# Design review: a minibinder against a GIY-YIG domain-containing protein

The target is a GIY-YIG domain-containing protein from Flavobacteriales.

Target sequence: MKIKSSIKEDLEGSFVYLIFSRELLYIGETQKITFSRWIQHFYYKGTFYKKIENKGLKISEYLNDLNLISVELTEVRNDYSENRWKVITQAVEHAIHEELSCYRTNLMKNYYEKYYPYTDSFEIISDTSRTCPKSIPNKDWDYARNYASKILIEIYNYL

Starting binder sequence: HNKEDILKELRKILKKGKKEDDQDAAHQLHLKIMARIVKDNPKLEQYAYRLQKHLLKAIVYAQKDNEKKVEKNLDKMGEILSQ

Folding the sequences together gives this model.
Amino acid sequence: MKIKSSIKEDLEGSFVYLIFSRELLYIGETQKITFSRWIQHFYYKGTFYKKIENKGLKISEYLNDLNLISVELTEVRNDYSENRWKVITQAVEHAIHEELSCYRTNLMKNYYEKYYPYTDSFEIISDTSRTCPKSIPNKDWDYARNYASKILIEIYNYL
Amino acid sequence: HNKEDILKELRKILKKGKKEDDQDAAHQLHLKIMARIVKDNPKLEQYAYRLQKHLLKAIVYAQKDNEKKVEKNLDKMGEILSQ
């Protein structure tokens, strides 16, 4: 995997990305450049924008502490054929949500305690109800969960 | 490329993006301009994170009709483009 922030127009890949500020964390996936997804999120009809405003929060108060991480899942494209890239990327995205909801929020804790002392936890405002694979083999779930754990370790070391 | 021309195009796109019907087109133009900046100036890839953050802030403030904060963030992008 490669942790990066890229704005190259022609960049293709399988990506998981994190958008976080203060107590809020959004996790998503894409098969295209992650910057495209970030711009969509901050458009007023975008998912991130709407989730903040629907909570009665002001998005302008989150902009100064905004953090953006893109993770290219290079191993997924090497280990699977092209017709599987999207579904396996979505499985990895879901597995990250599983791990973070199951007491593994420690990944971000040292970052938040050091830089944002206002919060002792963060709220995941993304979900995978629409993107979670419905039927893939257990070996692919084992792959995705193992990969998700590696991603979270690498993000912890990156932060 | 001239940083003033880049910032002029960004202002135009941000103004277009305020109209509901034009936002997908404005989104695609934002992507093309940012990719062109990095393609033409490979050294600026190391600043891509900061450029992206200021552009996202400008997008939000343009949608809220906060021209002062739009210009503040575009000025920061101009500083980065000038090194």
């Amino acid at each position: 995997m490669k942790i990066k922030s890229s704005i190259k127009e022609d960049l293709e890949g399988s990506f998981v990305y994190l958008i976080f500020s203060r107590e809020l964390l959004y996790i998503g996936e894409t098969q295209k450049i992650t910057f495209s997804r970030w711009i969509q999120h901050f458009y007023y009809k975008g998912t991130f924008y709407k989730k903040i405003e629907n909570k009665g929060l002001k998005i302008s108060e989150y902009l100064n502490d905004l953090n953006l991480i893109s993770v290219e899942l290079t191993e997924v494209r090497n280990d699977y054929s092209e017709n599987r890239w999207k579904v396996i990327t979505q499985a990895v995205e879901h597995a990250i949500h599983e791990e973070l909801s199951c007491y593994r929020t420690n990944l971000m804790k040292n970052y938040y305690e050091k830089y944002y002392p206002y919060t002792d936890s963060f709220e995941i405002i993304s979900d995978t109800s629409r993107t979670c694979p419905k039927s893939i083999p257990n070996k692919d779930w084992d792959y995705a969960r193992n990969y998700a754990s590696k991603i979270l370790i690498e993000i912890y070391n990156y932060l | 490329h001239n940083k003033e021309d880049i910032l002029k195009e960004l202002r135009k796109i941000l103004k277009k993006g305020k109209k509901e019907d034009d936002q997908d087109a404005a989104h695609q133009l934002h992507l093309k301009i940012m990719a062109r900046i990095v393609k033409d100036n490979p050294k600026l890839e190391q600043y891509a994170y900061r450029l992206q953050k200021h552009l996202l802030k400008a997008i939000v403030y343009a949608q809220k009709d906060n021209e002062k904060k739009v210009e503040k963030n575009l000025d920061k992008m101009g500083e980065i483009l000038s090194q």

All structures and binding outcomes here are computed predictions of the interface, not measurements.

## 1. Q52R+Q63E

The predicted outcome of Q52R+Q63E is a large loss of binding relative to the starting design, with no reliable bound structure. Both glutamines sit in binder helix 3: Gln52 hydrogen-bonds to target Ser5 and Ser6 and lies against Ile7, Phe35 and Trp38, while Gln63 bonds to the target backbone at Phe42 and Tyr44. Charge may suit neither site, but the effects cannot be separated. The starting design remains the current lead.

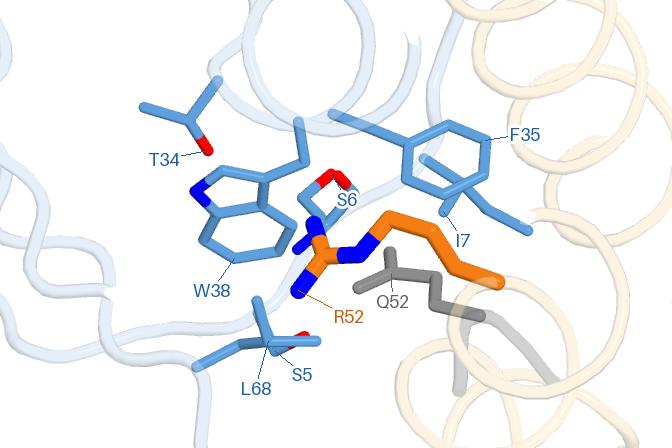
Q52R overlaid on the earlier pose near target Ile7, Phe35 and Trp38, with the old side chain gray, the new one orange and target residues blue. Dashes in these pictures mark polar contacts in a single prediction; the discussion ignores those that don't recur across predictions.

## 2. E45M+Q52R

I'd call E45M+Q52R a heavy loser for predicted binding. Methionine cannot keep the salt bridge from binder Glu45, in helix 3, to target Lys8, and the complex is no longer modelled with confidence. Arginine beside the target's aromatic rings is a recurring suspect, though it is not tested alone.

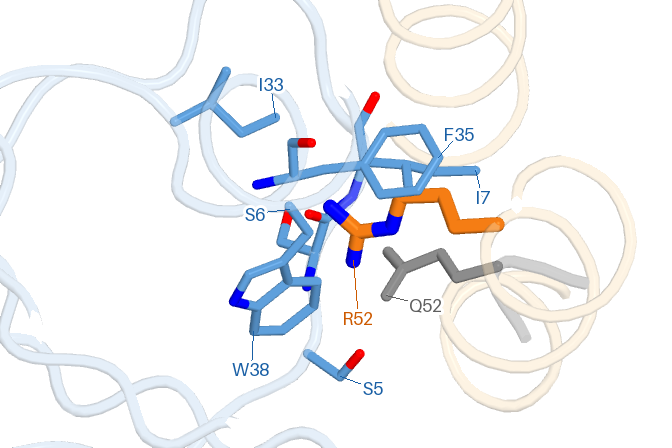
Q52R overlaid on the earlier pose beside target Ser5, Ile7, Phe35 and Trp38.

## 3. K53W

For the K53W variant, predicted binding deteriorates sharply. Binder Lys53, in helix 3, rests against target Leu66 and hydrogen-bonds to its backbone. With tryptophan, no dependable binding mode emerges, suggesting that a bulky ring cannot stand in for the slender, flexible donor.

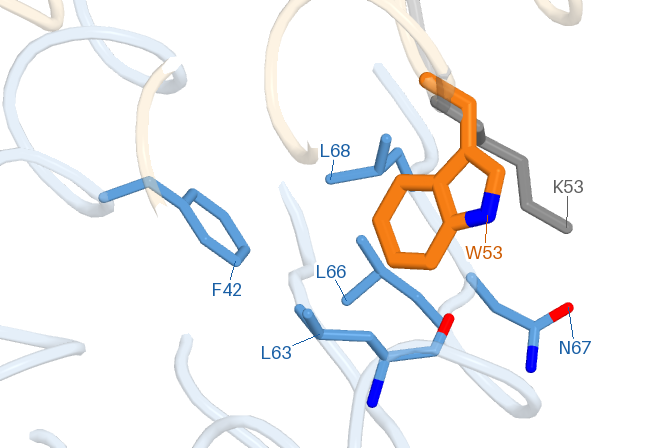
K53W overlaid on the earlier pose near target Leu63, Leu66 and Leu68.

## 4. K57Y+Y61S

With K57Y+Y61S, binding drops steeply, per model. Binder Lys57 and Tyr61, a turn apart on helix 3, both contact target Leu63, whereas the variant has no convincing placement. Enlarging one side chain while shrinking the other may spoil the fit around that leucine.

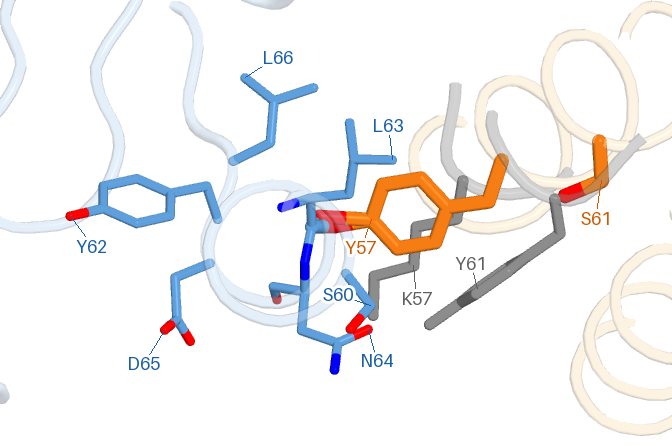
K57Y+Y61S beside target Ser60, Leu63 and Asn64.

## 5. L31V+E45L

L31V+E45L is predicted to leave complex formation about the same, and is not kept. In binder helix 2, the shorter Val31 gives up leucine's contacts with target Phe35 and Ser36, and binder Met34 leaves target Ile7. Binder Leu45 still touches target Lys8, without the salt bridge. Either these interactions matter little, or the two substitutions offset each other.

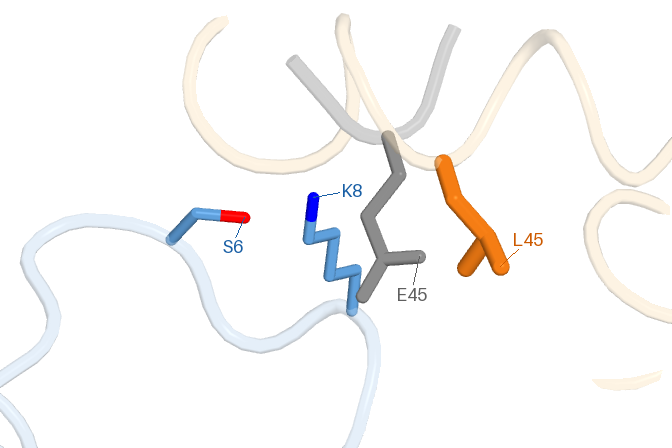
E45L beside target Ser6 and Lys8.

## 6. Q52K

The outcome of Q52K is a loss of predicted binding. Binder Lys52 hydrogen-bonds to the backbone of target Ser5 and Ser6 and still meets Ile7, Phe35 and Trp38, although binder Val60 loses touch with target Ile59. Since the local contacts largely survive, the cost may come from partly burying a positive charge among hydrophobic residues.

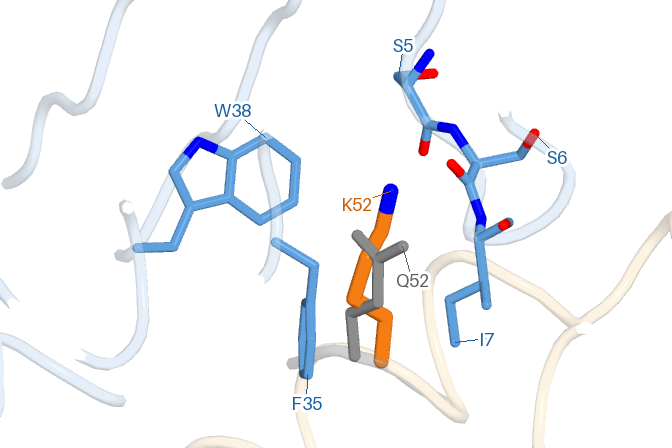
Q52K among target Ser5, Ser6, Ile7, Phe35 and Trp38.

## 7. L31N+I59E

I'd call L31N+I59E a major setback for predicted binding, with no trustworthy complex. In the current lead, binder Leu31 covers target Phe35 and Ser36, and binder Ile59, in helix 3, covers target Ile39. Polar replacements probably match this mostly nonpolar surface poorly, though either could be responsible.

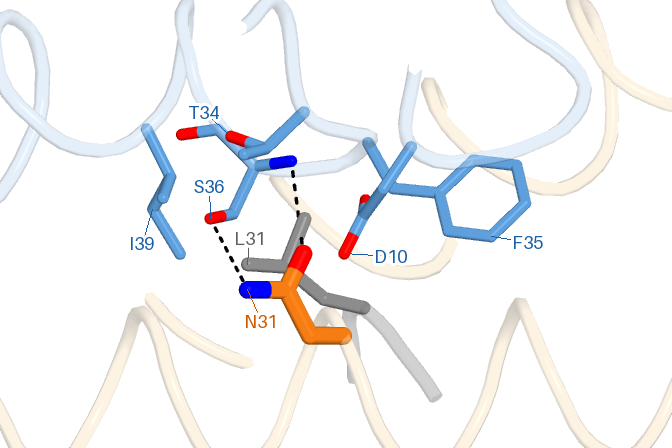
L31N near target Phe35, Ser36 and Ile39.

## 8. M34Y

For the M34Y variant, predicted binding persists roughly unchanged. Binder Met34, in helix 2, touches target Ile7 and Phe35; tyrosine keeps Ile7 but exchanges Phe35 for Lys8 and Glu9. The trade appears even, and the starting design stays the current lead.

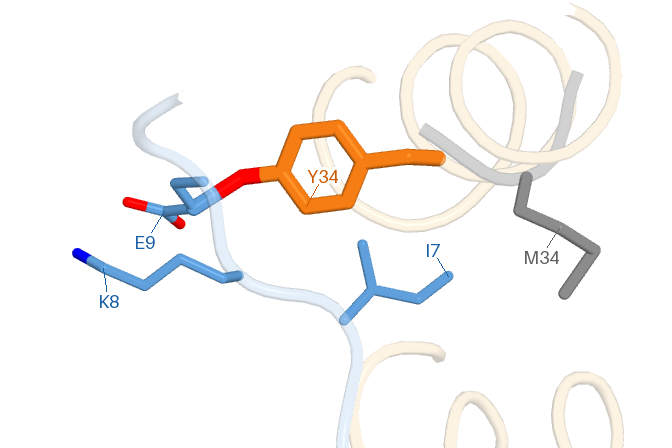
M34Y beside target Ile7, Lys8 and Glu9, with the old binder overlaid on the new pose.

## 9. E45Q

With E45Q, binding rises greatly, per model, and this variant becomes the current lead. The neutral amide gives up the salt bridge to target Lys8 and only grazes Ile7 and Lys8. Farther away, binder His30 gains a hydrogen bond to target Tyr43 and binder Lys64 a salt bridge to target Glu53, while binder Ile59 leaves target Ile39. The local contacts do not explain the gain; the binder may settle differently across the whole surface.

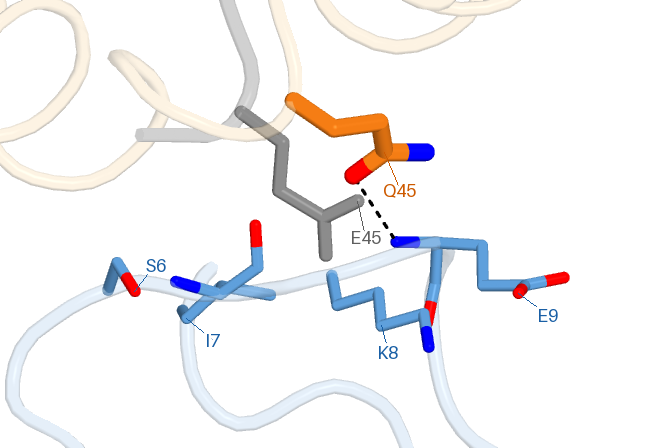
E45Q near target Ser6, Ile7, Lys8 and Glu9.

## 10. Q63E

Q63E is predicted to strongly disfavor complex formation compared with the E45Q lead, leaving no credible docked structure. Binder Gln63 lies against target Tyr43 and Tyr44 and bonds to the backbone of Phe42 and Tyr44. Glutamate has nearly the same shape, so the likely problem is its charge or its inability to donate a hydrogen bond.

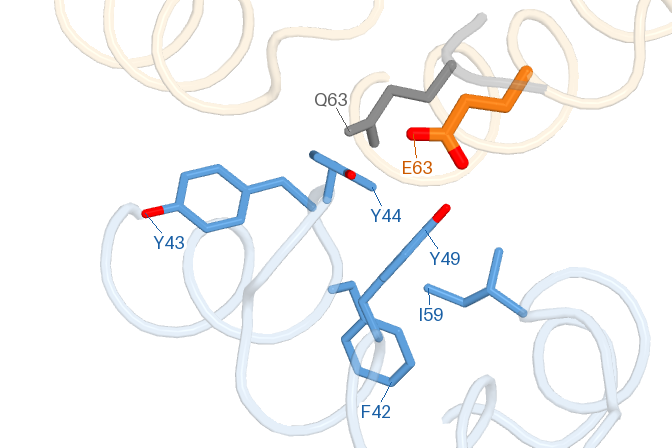
Q63E beside target Phe42, Tyr43 and Tyr44.

## 11. L55I+K57R

The outcome of L55I+K57R is a large fall in predicted binding. Both helix 3 positions keep their partners: binder Ile55 meets target Phe35, and binder Arg57 bonds to the backbone of target Leu63. In binder helix 2, however, His27 and His30 lose hydrogen bonds to the target's Ser36 backbone and Tyr43, respectively. These conservative substitutions may shift how the neighboring helix sits.

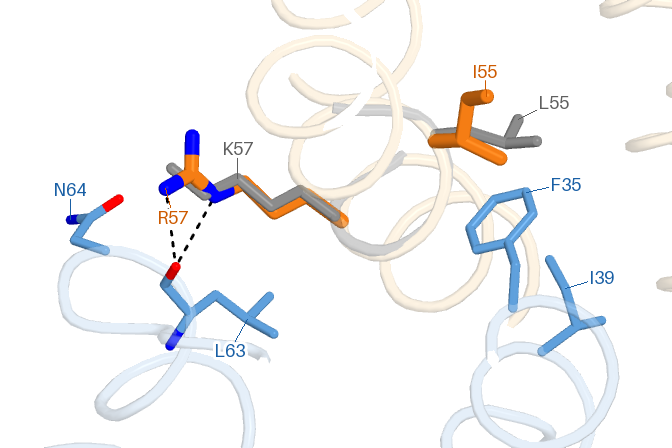
L55I+K57R near target Phe35, Ile39, Leu63 and Asn64.

## 12. E20K+L55A

I'd call E20K+L55A a loser by a wide margin in predicted binding, and its placement is uncertain. Binder Glu20, in helix 2, forms a salt bridge with target Lys45, so lysine would bring like charges together. Alanine also removes most of the binder Leu55 side chain that meets target Phe35. Either change could account for the loss.

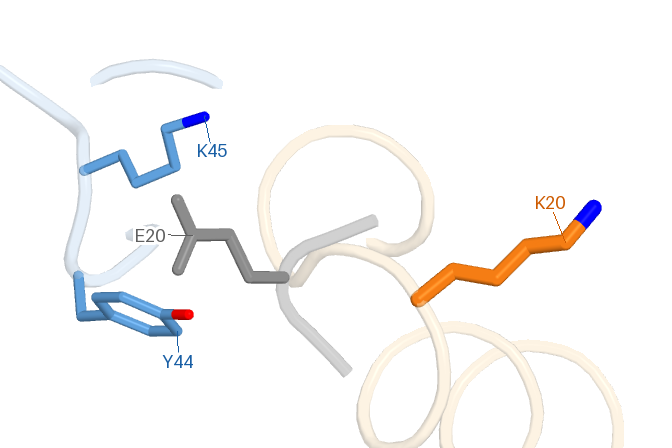
E20K overlaid on the earlier pose beside target Tyr44 and Lys45.

## 13. K53E+I59S

For the K53E+I59S variant, modelled binding deteriorates severely, with no well-defined complex. Glutamate cannot donate the hydrogen bond that binder Lys53 gives the backbone of target Leu66. Serine lacks the nonpolar bulk that binder Ile59 now sets against target Phe42 and Tyr43. Their separate costs are unknown.

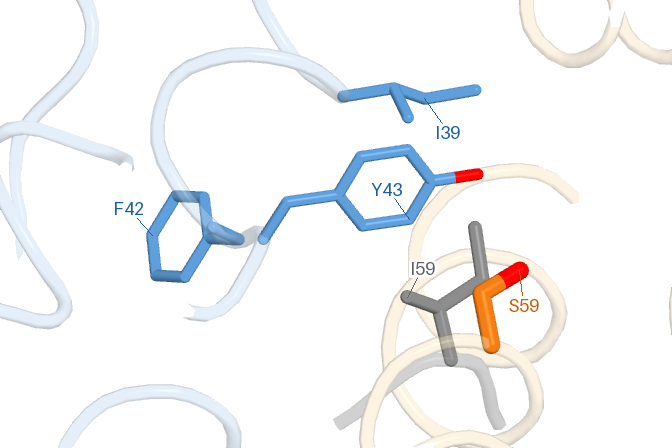
I59S near target Ile39, Phe42 and Tyr43.

## 14. Q63A

With Q63A, binding drops markedly, per model, and no reliable pose remains. Alanine removes the binder amide that bonds to the backbone of target Phe42 and Tyr44. Because it adds no charge, this result and Q63E together suggest that the amide itself is needed.

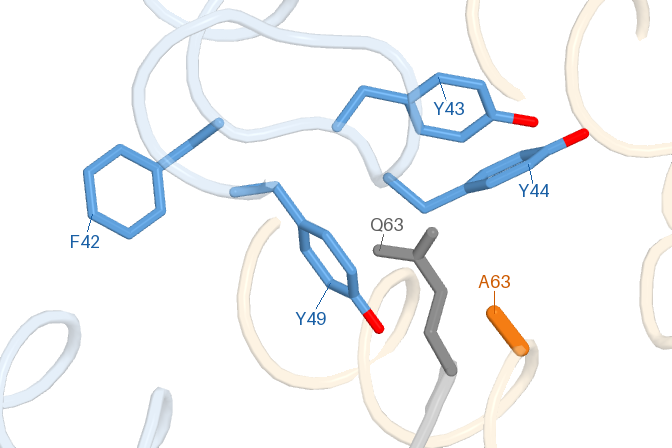
Q63A beside target Phe42, Tyr43, Tyr44 and Tyr49.

## 15. Q23L+L31H

Q23L+L31H is expected to disfavor complex formation heavily. In binder helix 2, Leu23 keeps glutamine's contact with target Tyr43 but loses Tyr44. Binder His31 merely brushes target Asp10, where leucine reaches Phe35, Ser36 and Ile39. The hydrogen bond from binder His30 to target Tyr43 also disappears. Since L31V+E45L tolerates lost packing at position 31, that loss alone may not be the cause.

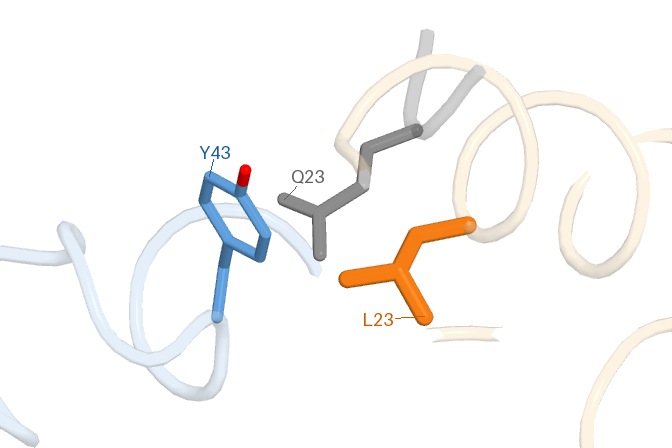
Q23L beside target Tyr43, with the old binder overlaid on the new pose.

## 16. E20M+Q52I

The outcome of E20M+Q52I is a gain in predicted binding, and both substitutions join E45Q in the current lead. Binder Met20 stays against target Tyr44 and Lys45 without glutamate's salt bridge. Binder Ile52 meets target Phe35 and Trp38, where the preceding lead's glutamine meets Ile7 and Phe35. A nonpolar side chain plausibly suits these rings, consistent with the poor lysine and arginine variants, but neither substitution can be credited alone.

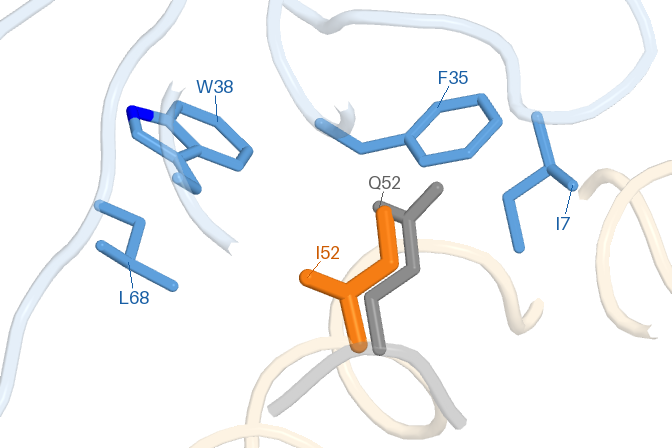
Q52I among target Ile7, Phe35, Trp38 and Leu68.

## 17. I13L+K18V

I'd call I13L+K18V a substantial loser for predicted binding, so the current lead stands. Both sites lie in binder helix 1, where Ile13 only skims target Tyr43, and neither Lys18 nor the replacements make lasting target contact. Elsewhere, binder Asp24 loses its salt bridge to target Lys45, and binder Ile59 leaves target Phe42. Direct contacts do not explain the result; altered packing within the binder might.

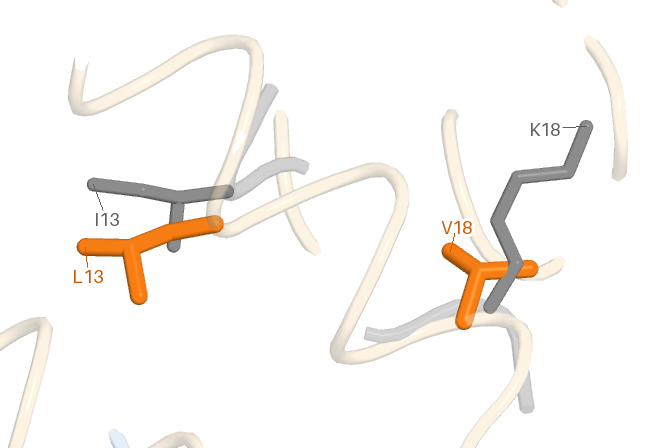
I13L+K18V, with no target residue near enough to be drawn.

## The resulting design

The best design carries E20M+E45Q+Q52I and is predicted to bind far better than the start, with a confidently modelled interface.

Final sequence: HNKEDILKELRKILKKGKKMDDQDAAHQLHLKIMARIVKDNPKLQQYAYRLIKHLLKAIVYAQKDNEKKVEKNLDKMGEILSQ

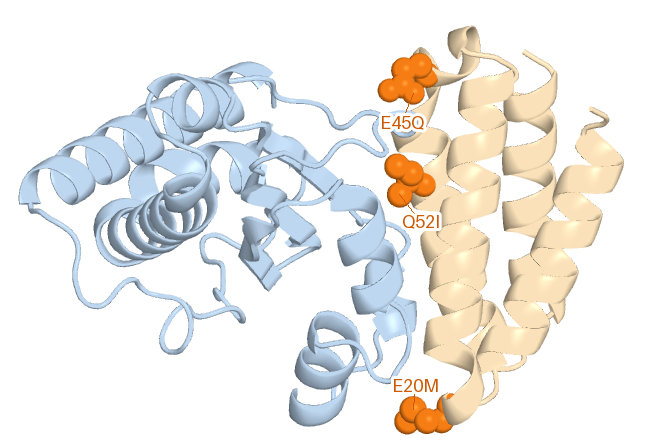
The whole final complex, with the target pale blue, the binder pale orange and the E20M, E45Q and Q52I side chains as orange spheres.

## What this target wants from a binder

The predictions favor a nonpolar center on binder helix 3. Ile52, Leu56, Ile59 and Val60 together cover target Phe35, Trp38, Ile39, Phe42 and nearby residues, although binder Leu56 and Val60 are never varied.

Around that center, they favor well-placed hydrogen bonds. Binder Gln63 and Lys53 both engage the target backbone, and single substitutions support keeping them. Neutral glutamine is much preferred to glutamate at binder position 45, and in the final model it bonds to the backbone of target Ile7 and Lys8. Less direct evidence supports preserving the links from binder His27, His30, Asp24 and Lys64 to target Ser36, Tyr43, Lys45 and Glu53, respectively. Binder Met20 is favored in combination with Ile52.

On the binder, the predictions argue against positive charge at 52, tryptophan at 53 and losing the amide at 63. Paired substitutions also caution against polar residues at 31 and 59, lysine at 20, and reshaping 55, 57 or 61. Even helix 1, which hardly meets the target, is not predicted to be safe to change freely.